This site on a globin domain-containing protein from Phenylobacterium posed a problem of mixed chemistry. Its helices and loops placed alanine, methionine and leucine among charged and polar groups, so a binder had to cover nonpolar surface without stranding a charge or a hydrogen-bonding group. The starting binder was a helical miniprotein of 80 residues.

Target sequence: MADRGLVVWSLERVGELHGDPTPQVYARLFAASPELEGMFLLDRQGAARGAMLGHVIDTLIDLAGPKAYGANMIYAEMTNHQGLGVPPAQFVTFFDVVRSVFRELLGAEWTAEVDEAWDDTLRDVKSIVAKVEAAQAAA

Starting binder: MEKIDFSKFKGLSKKAKKLVKKAEEILNDDDSDEDESVEKYAEVMSLAFELVKLEPSFANNRYPEIKKAAYEKLILRPLQ

A model of the two together, with the target as the first chain:
Amino acid sequence: MADRGLVVWSLERVGELHGDPTPQVYARLFAASPELEGMFLLDRQGAARGAMLGHVIDTLIDLAGPKAYGANMIYAEMTNHQGLGVPPAQFVTFFDVVRSVFRELLGAEWTAEVDEAWDDTLRDVKSIVAKVEAAQAAA
Amino acid sequence: MEKIDFSKFKGLSKKAKKLVKKAEEILNDDDSDEDESVEKYAEVMSLAFELVKLEPSFANNRYPEIKKAAYEKLILRPLQ
Repeated sequence: MADRGLVVWSLERVGELHGDPTPQVYARLFAASPELEGMFLLDRQGAARGAMLGHVIDTLIDLAGPKAYGANMIYAEMTNHQGLGVPPAQFVTFFDVVRSVFRELLGAEWTAEVDEAWDDTLRDVKSIVAKVEAAQAAA
Repeated sequence: MEKIDFSKFKGLSKKAKKLVKKAEEILNDDDSDEDESVEKYAEVMSLAFELVKLEPSFANNRYPEIKKAAYEKLILRPLQ
């Protein structure tokens, strides 16, 4: 059984070692999906990018712990992304990018136990996304 | 431009009412340039996120309504 507290630990540890990882996350996102860069052209100060990452991090902390609001937040964000024409797979990609950046930033501190904790938590994200997709298609 | 009014949101705790009112104030401030509009959009979305944390049922209707109003007023309108 995975120790999801290691997701929270890894998020805090990246902050301790590297500060705000927002630039690294968005650089990797845009390298993987260049078509998204245009969506952020107006965000010259980075406020929207920083806020979006913060919300993703808070969602991950919730899903790794009490599960009080994380599924509701994913539902709300998917509803809004579909209204903007953004596919659900793009939403999941952001979580995978965050994991990839944190794995790189932590290096040797990204142990097998950390890796398993992120796998387990992101499986929940993907399961929630799939349920929301199914519910929206039935509507 | 008509004022954004979320008074139809019923049953709010005192803390939730404060967050909703702050979002209304931001959305009803018409003195934004392009950069300020994106920053205000981010601020309104953070307030809406806090509402979902406080009362997760906000995710169903109220959060999408706040986000739609913010997007239309602060993102779409300035692009026109």

Every structure and every effect on binding described here was predicted by a model, and none was measured. Each design was made from the best one so far, called the reference, and compared with it. All substitutions were in the binder.

At the start, the binder's second helix ran from target Arg44, paired with binder Glu34 and Asp35, to target His55, Asp58 and Met73, covered by binder Phe49. On the third helix, binder Tyr63 lay against target Met73 and Ala76 and hydrogen-bonded to Glu77.

## Design 1

The substitutions were glutamate 39 to isoleucine, lysine 53 to glutamine and alanine 59 to arginine. Glu39 had grazed target Gln45 and Ala47, Lys53 had met target Tyr69 and formed a salt bridge with Asp58, and Ala59 had rested on target Asn72. The design came out far behind in the prediction, with no reliable placement on the target. Lost charge pairing or crowding at position 59 could have been responsible.

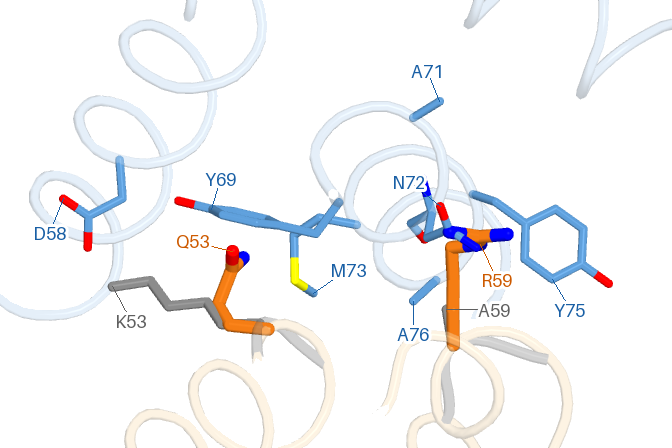
Alanine 59 to arginine and lysine 53 to glutamine near target Asp58, Tyr69 and Asn72, with old side chains gray, new ones orange and target residues blue. Only one of the repeated predictions is pictured each time, with dashes for its possible hydrogen bonds; the text counts only contacts that most of the models share.

## Design 2

This design changed aspartate 35 to asparagine, valine 52 to alanine and leucine 79 to phenylalanine. The original residues had contacted target Arg44, Met73 and Leu42, respectively. It came out behind in the prediction, and its position was uncertain. Neutralizing a salt-bridge partner and resizing nonpolar side chains were both plausible costs.

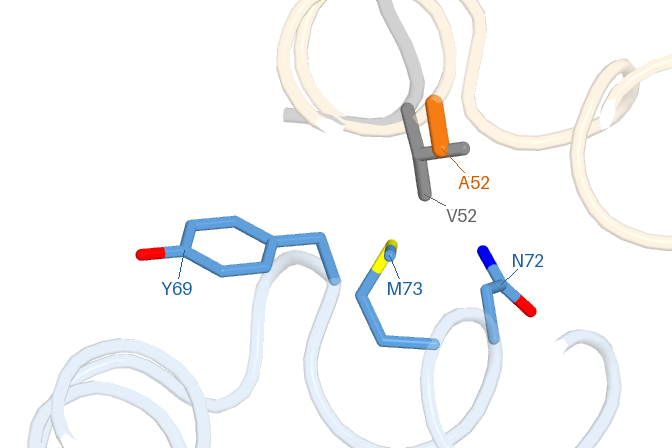
Valine 52 to alanine, with target Tyr69, Asn72 and Met73.

## Design 3

Glutamate 39 to arginine was paired with tyrosine 71 to tryptophan. Glu39 had lain at the fringe near target Gln45 and Ala47, and Tyr71 against target Leu84. The prediction came out about level, so the reference stayed. Arg39 leaned on target Ala47, while Trp71 found no lasting partner. Either these edge contacts mattered little or their effects cancelled.

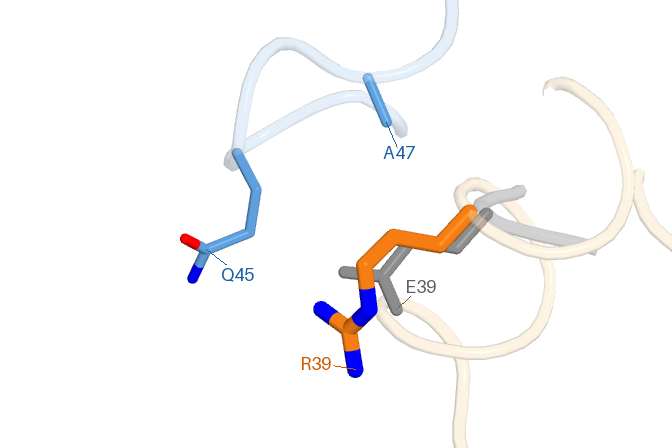
Glutamate 39 to arginine beside target Gln45 and Ala47.

## Design 4

Next came alanine 42 to proline, phenylalanine 49 to glutamine and lysine 67 to arginine. Ala42 had touched target Ala47, Phe49 had covered target His55, Asp58 and Met73, and Lys67 had paired with target Glu77 alongside Asn80. In the prediction the design came out behind, without a dependable binding arrangement. Proline may have disrupted the second helix, and glutamine offered little of the ring's nonpolar surface.

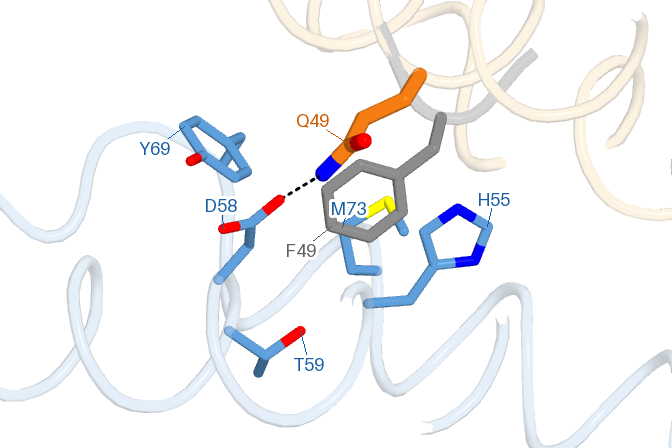
Phenylalanine 49 to glutamine among target His55, Asp58 and Met73.

## Design 5

The substitutions were serine 46 to asparagine and arginine 77 to proline. Ser46 had only brushed target Ala51 and His55, and Arg77 had no regular partner. This design came out ahead in the prediction and became the reference, carrying both forward.

Asn46 hydrogen-bonded to target His55, and binder Asn60 gained contact with target Tyr75, while Pro77 stayed off the target. The longer amide plausibly reached a partner that serine could not, although an indirect benefit from proline remained possible.

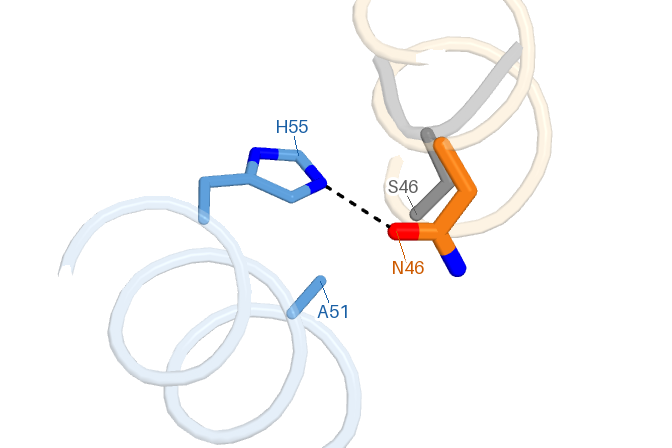
Serine 46 to asparagine, with target Ala51 and His55.

## Design 6

This design combined glutamate 34 to alanine, methionine 45 to arginine and lysine 67 to arginine. Glu34 and Lys67 had formed salt bridges with target Arg44 and Glu77, and Met45 had skimmed target His55. The prediction put it far behind, and no convincing complex emerged. Removing an acid near target Arg44 or bringing a charge toward target Met52 may have hurt.

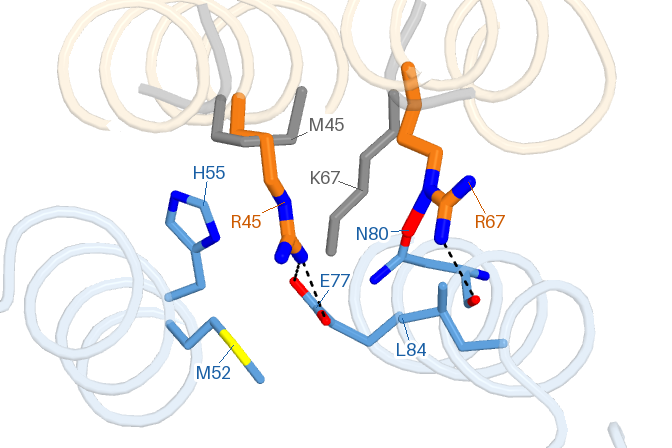
Lysine 67 to arginine and methionine 45 to arginine, with target Met52, His55, Glu77 and Asn80.

## Design 7

Alanine 42 to serine accompanied lysine 53 to leucine and lysine 67 to arginine. Ala42 had sat on target Ala47, and the lysines had paired with target Asp58 and Glu77. It came out far behind in the prediction, with its placement unresolved. Leucine could not offset the charge of target Asp58, and serine put a hydroxyl into a nonpolar contact; either might have contributed.

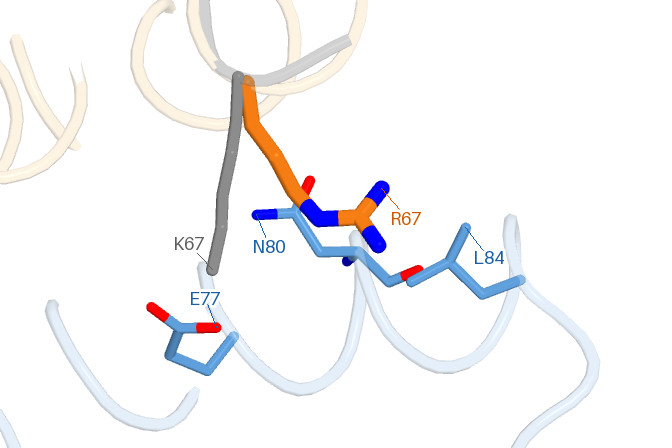
Lysine 67 to arginine near target Glu77, Asn80 and Leu84.

## Design 8

The substitutions were valine 38 to isoleucine, asparagine 60 to glutamine, glutamate 65 to glutamine and lysine 73 to asparagine. Val38 had met target Leu42 and Asp43, and Asn60 target Tyr75; the others had no stable contacts. The design came out behind in the prediction. Ile38 and Gln60 kept the same partners, but binder Pro64 left target Ala76 and Thr79, and binder Leu79 left target Leu42. The third helix had perhaps loosened.

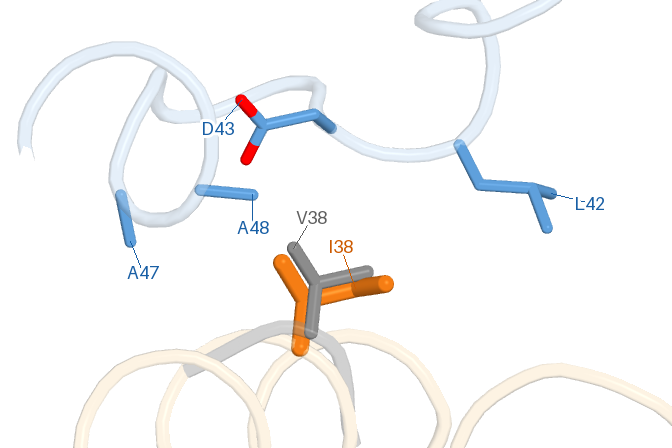
Valine 38 to isoleucine beside target Leu42 and Asp43.

## Design 9

Valine 38 to alanine was tried with methionine 45 to leucine. Val38 had rested on target Leu42 and Asp43, while Met45 had scarcely reached target His55. Design and reference came out roughly even in the prediction, and neither substitution was kept. Ala38 only grazed its partners, and Leu45 brushed target Met52 and His55. Binder Lys53 and Leu79 also lost packing against target Asp58 and Leu42, respectively. Snug contact there seemed dispensable in this setting.

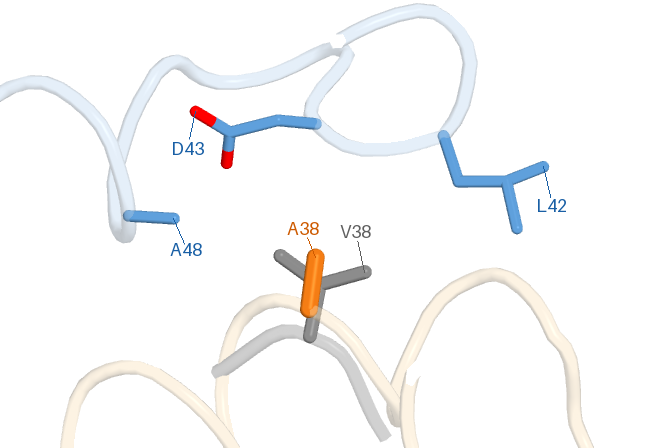
Valine 38 to alanine, with target Leu42, Asp43 and Ala48.

## Design 10

This design changed lysine 67 to arginine and leucine 74 to lysine. Lys67 had engaged target Glu77 and Asn80, whereas Leu74 had no consistent contact. It came out behind in the prediction.

Arg67 hydrogen-bonded to target Asn80 but no longer paired with Glu77, and the binder shifted. Its Phe49 moved from target Asp58 and Tyr69 toward Ala76 and Glu77, and its Glu34 lost target Arg44. The new contacts apparently did not make up for the old.

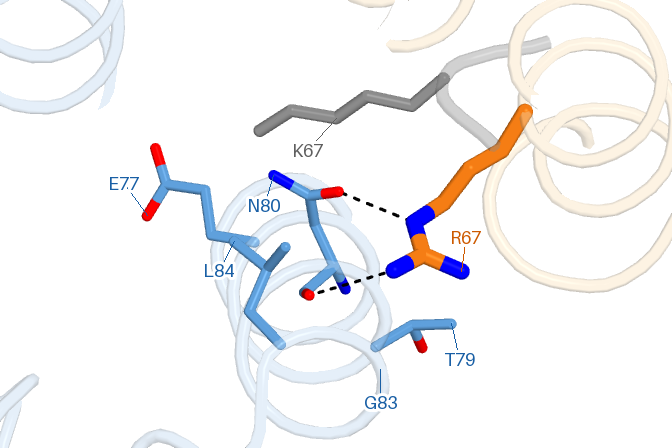
Lysine 67 to arginine among target Glu77, Thr79 and Asn80.

## Design 11

Here the substitutions were valine 38 to isoleucine, lysine 53 to leucine and alanine 59 to arginine. The old residues had met target Leu42 and Asp43, Asp58 and Tyr69, and Asn72, respectively. The design came out far behind in the prediction and had no trustworthy placement. As in design 1, losing Lys53 coincided with enlarging Ala59, so their effects could not be separated.

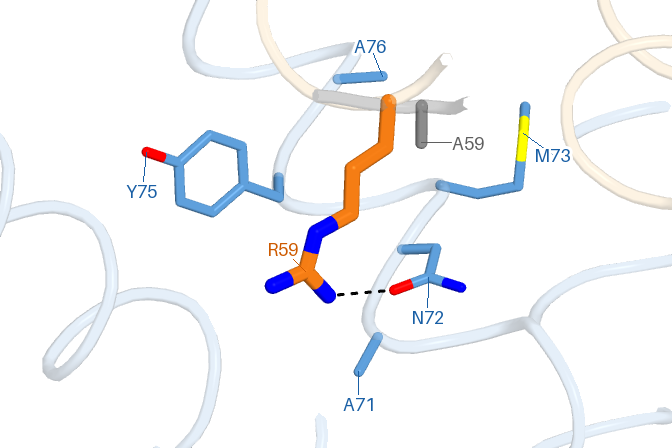
Alanine 59 to arginine near target Asn72, Tyr75 and Ala76.

## Design 12

Tyrosine 41 to methionine went with asparagine 46 to glutamine. Tyr41 had lightly touched target Ala48, and Asn46 had hydrogen-bonded to target His55. This pair came out far behind in the prediction, leaving the complex ill defined. An extra methylene may have carried the amide past the histidine, though losing the tyrosine ring could also have mattered.

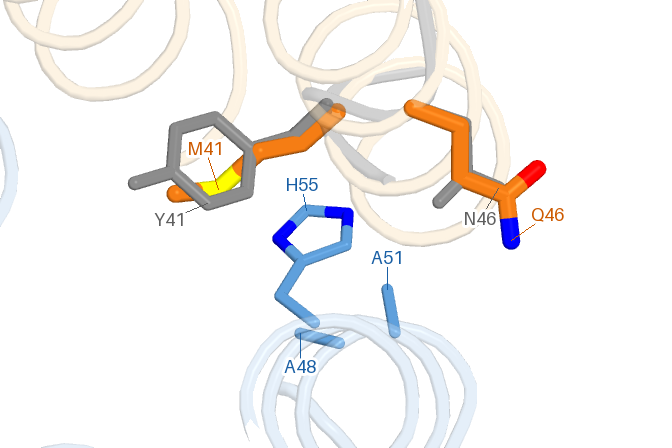
Asparagine 46 to glutamine and tyrosine 41 to methionine, with target Ala48, Ala51 and His55.

## Design 13

The substitutions were lysine 67 to leucine, tyrosine 71 to arginine and proline 78 to leucine. Lys67 had engaged target Glu77 and Asn80, Tyr71 had no persistent contact in this reference, and Pro78 had grazed target Leu42. The design came out far ahead in the prediction and became the reference with all three.

Leu67 gave up the salt bridge but stayed against target Asn80. Arg71 hydrogen-bonded to that asparagine and lay along target Leu84, and Leu78 covered target Leu42. Binder Met45 settled onto target Ala48, Ala51 and Met52, although contacts with target Asp58, Tyr69 and Tyr75 thinned. Better nonpolar burial and the new hydrogen bond probably outweighed those losses.

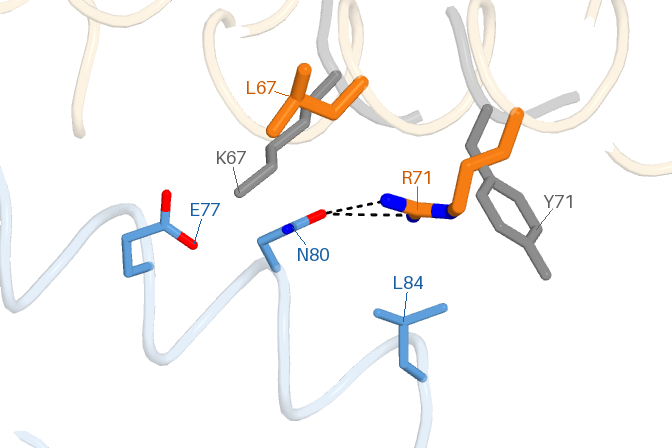
Lysine 67 to leucine and tyrosine 71 to arginine, with target Glu77, Asn80 and Leu84.

## Design 14

Glutamate 50 to lysine was combined with leucine 67 to arginine. Glu50 had no regular partner, and Leu67 had rested on target Asn80. The prediction placed this design far behind. Arg67 lay against target Thr79 and Asn80 without a salt bridge, and binder Met45 lost target Ala48, Ala51 and Met52. Uncovering that nonpolar patch was a likely cost.

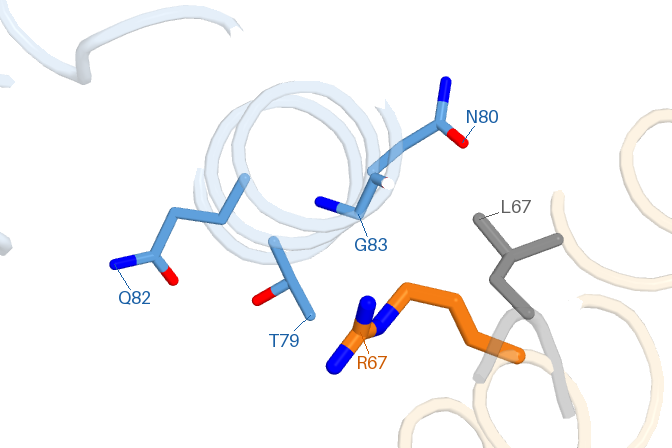
Leucine 67 to arginine beside target Thr79 and Asn80.

## Design 15

This design changed asparagine 61 to valine, at a position clear of the target, and leucine 67 to arginine, where leucine had touched target Asn80. It came out far behind in the prediction. Arg67 formed a salt bridge with target Glu77, but binder Met45 again lost its patch. The charge pair alone seemed insufficient compensation.

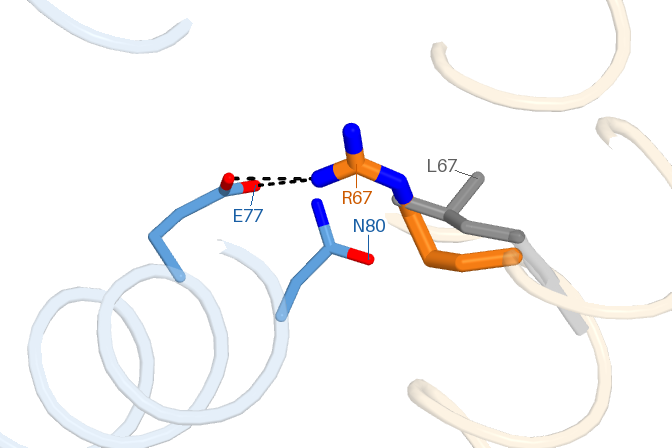
Leucine 67 to arginine, with target Glu77 and Asn80.

## Design 16

The substitutions were valine 38 to threonine, alanine 42 to valine, lysine 53 to proline and leucine 67 to alanine. Their predecessors had contacted target Leu42 and Asp43, Ala47, Asp58 and Tyr69, and Asn80, respectively. In the prediction the design came out far behind.

Thr38 hydrogen-bonded to the backbone of target Leu42, and Val42 reached target Ala47 and Ala48. However, Pro53 lost the salt bridge to target Asp58, Ala67 hardly reached target Asn80, and binder Met45 lost its patch. Added bulk or a helix-distorting proline may have unseated the second helix.

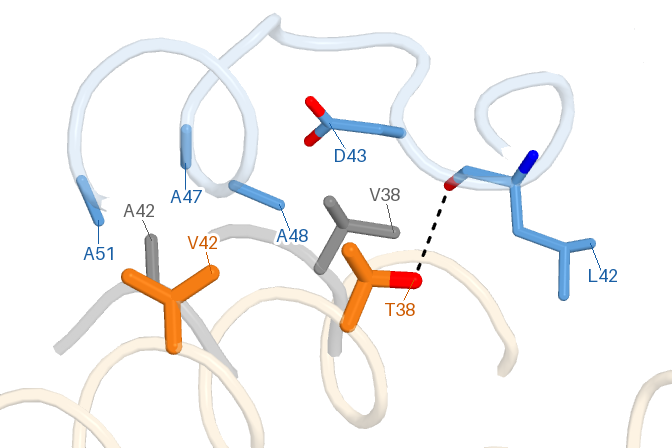
Alanine 42 to valine and valine 38 to threonine near target Leu42, Ala47 and Ala48.

## Design 17

Aspartate 30 to threonine, in a loop with no stable target contact, joined leucine 67 to arginine, where leucine had met target Asn80. This came out far behind in the prediction. Arg67 stayed on target Asn80 without pairing its charge, binder Met45 lost its patch, and binder Glu50 approached target Asp58. Repulsion between those acids may have added to the cost of lost packing.

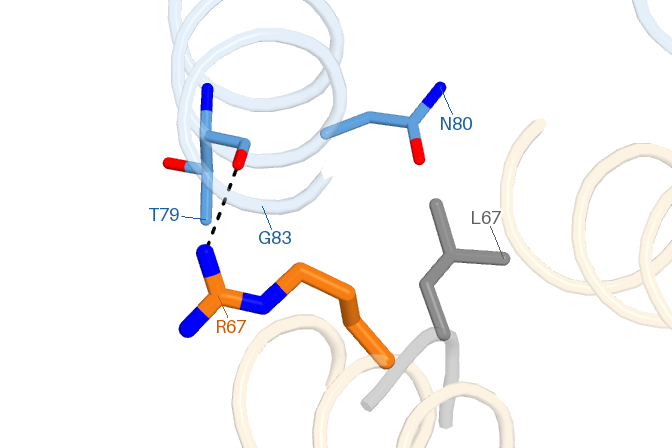
Leucine 67 to arginine near target Thr79, Asn80 and Gly83.

## Design 18

The substitutions were leucine 27 to isoleucine, glutamate 50 to lysine, leucine 67 to arginine and lysine 73 to tyrosine. Only Leu67 had held a consistent contact, with target Asn80. The design came out ahead in the prediction and became the reference with all four.

Arg67 both paired with target Glu77 and lay against Asn80, while binder Met45 kept its patch. The other new residues stayed off the target. Design 14 differed only in lacking Ile27 and Tyr73, so one or both presumably helped indirectly, in a way the contacts did not explain.

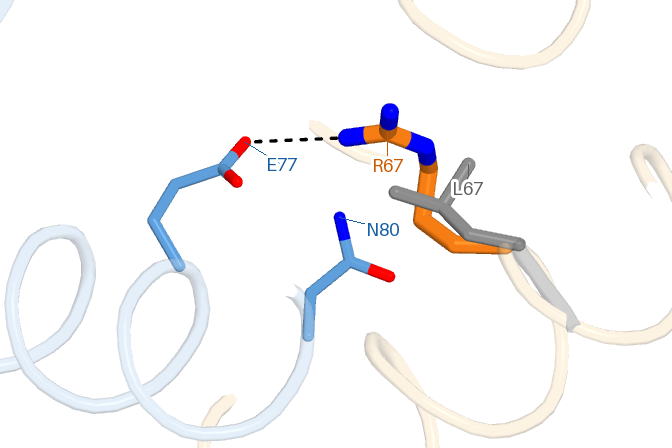
Leucine 67 to arginine beside target Glu77 and Asn80.

## What the target wanted

Design 18 was the best overall, far ahead of the start in the prediction and with a confidently modelled interface.

Final binder: MEKIDFSKFKGLSKKAKKLVKKAEEIINDDDSDEDESVEKYAEVMNLAFKLVKLEPSFANNRYPEIRKAAREYLILPLLQ

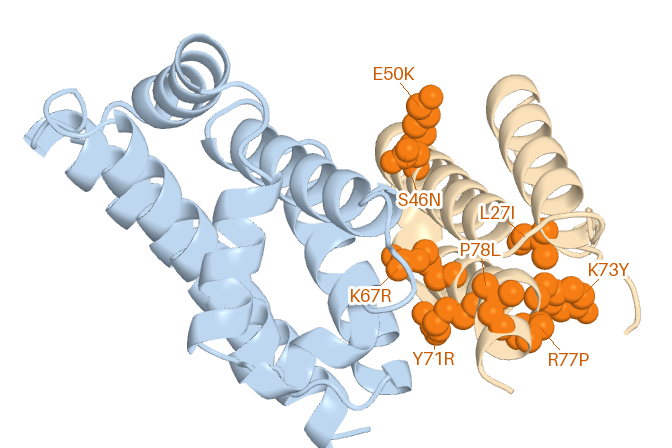
The final complex, with the target pale blue, the binder pale orange and side chains that differ from the start as orange spheres.

The predictions favored nonpolar coverage: binder Met45 on target Ala48, Ala51 and Met52, binder Leu78 and Leu79 on target Leu42, and binder Phe49, Val52 and Tyr63 around target Met73. Small residues at binder positions 42 and 59 appeared to suit the close approach to target Ala47 and Asn72.

The favored polar partners were binder Glu34 and Asp35 for target Arg44, binder Asn46 for target His55, binder Arg71 for target Asn80, and binder Tyr63 for target Glu77. At binder position 67, leucine served well, while arginine came out ahead only when it paired with target Glu77 and the Met45 packing survived.

The predictions argued against prolines within the second helix, an acid near target Asp58, and new hydrogen bonds gained at the expense of nonpolar packing. Replacing binder Lys53 also always accompanied a setback, although its salt bridge was absent from the final model. Since substitutions always came in groups, these preferences remained inferences about combinations.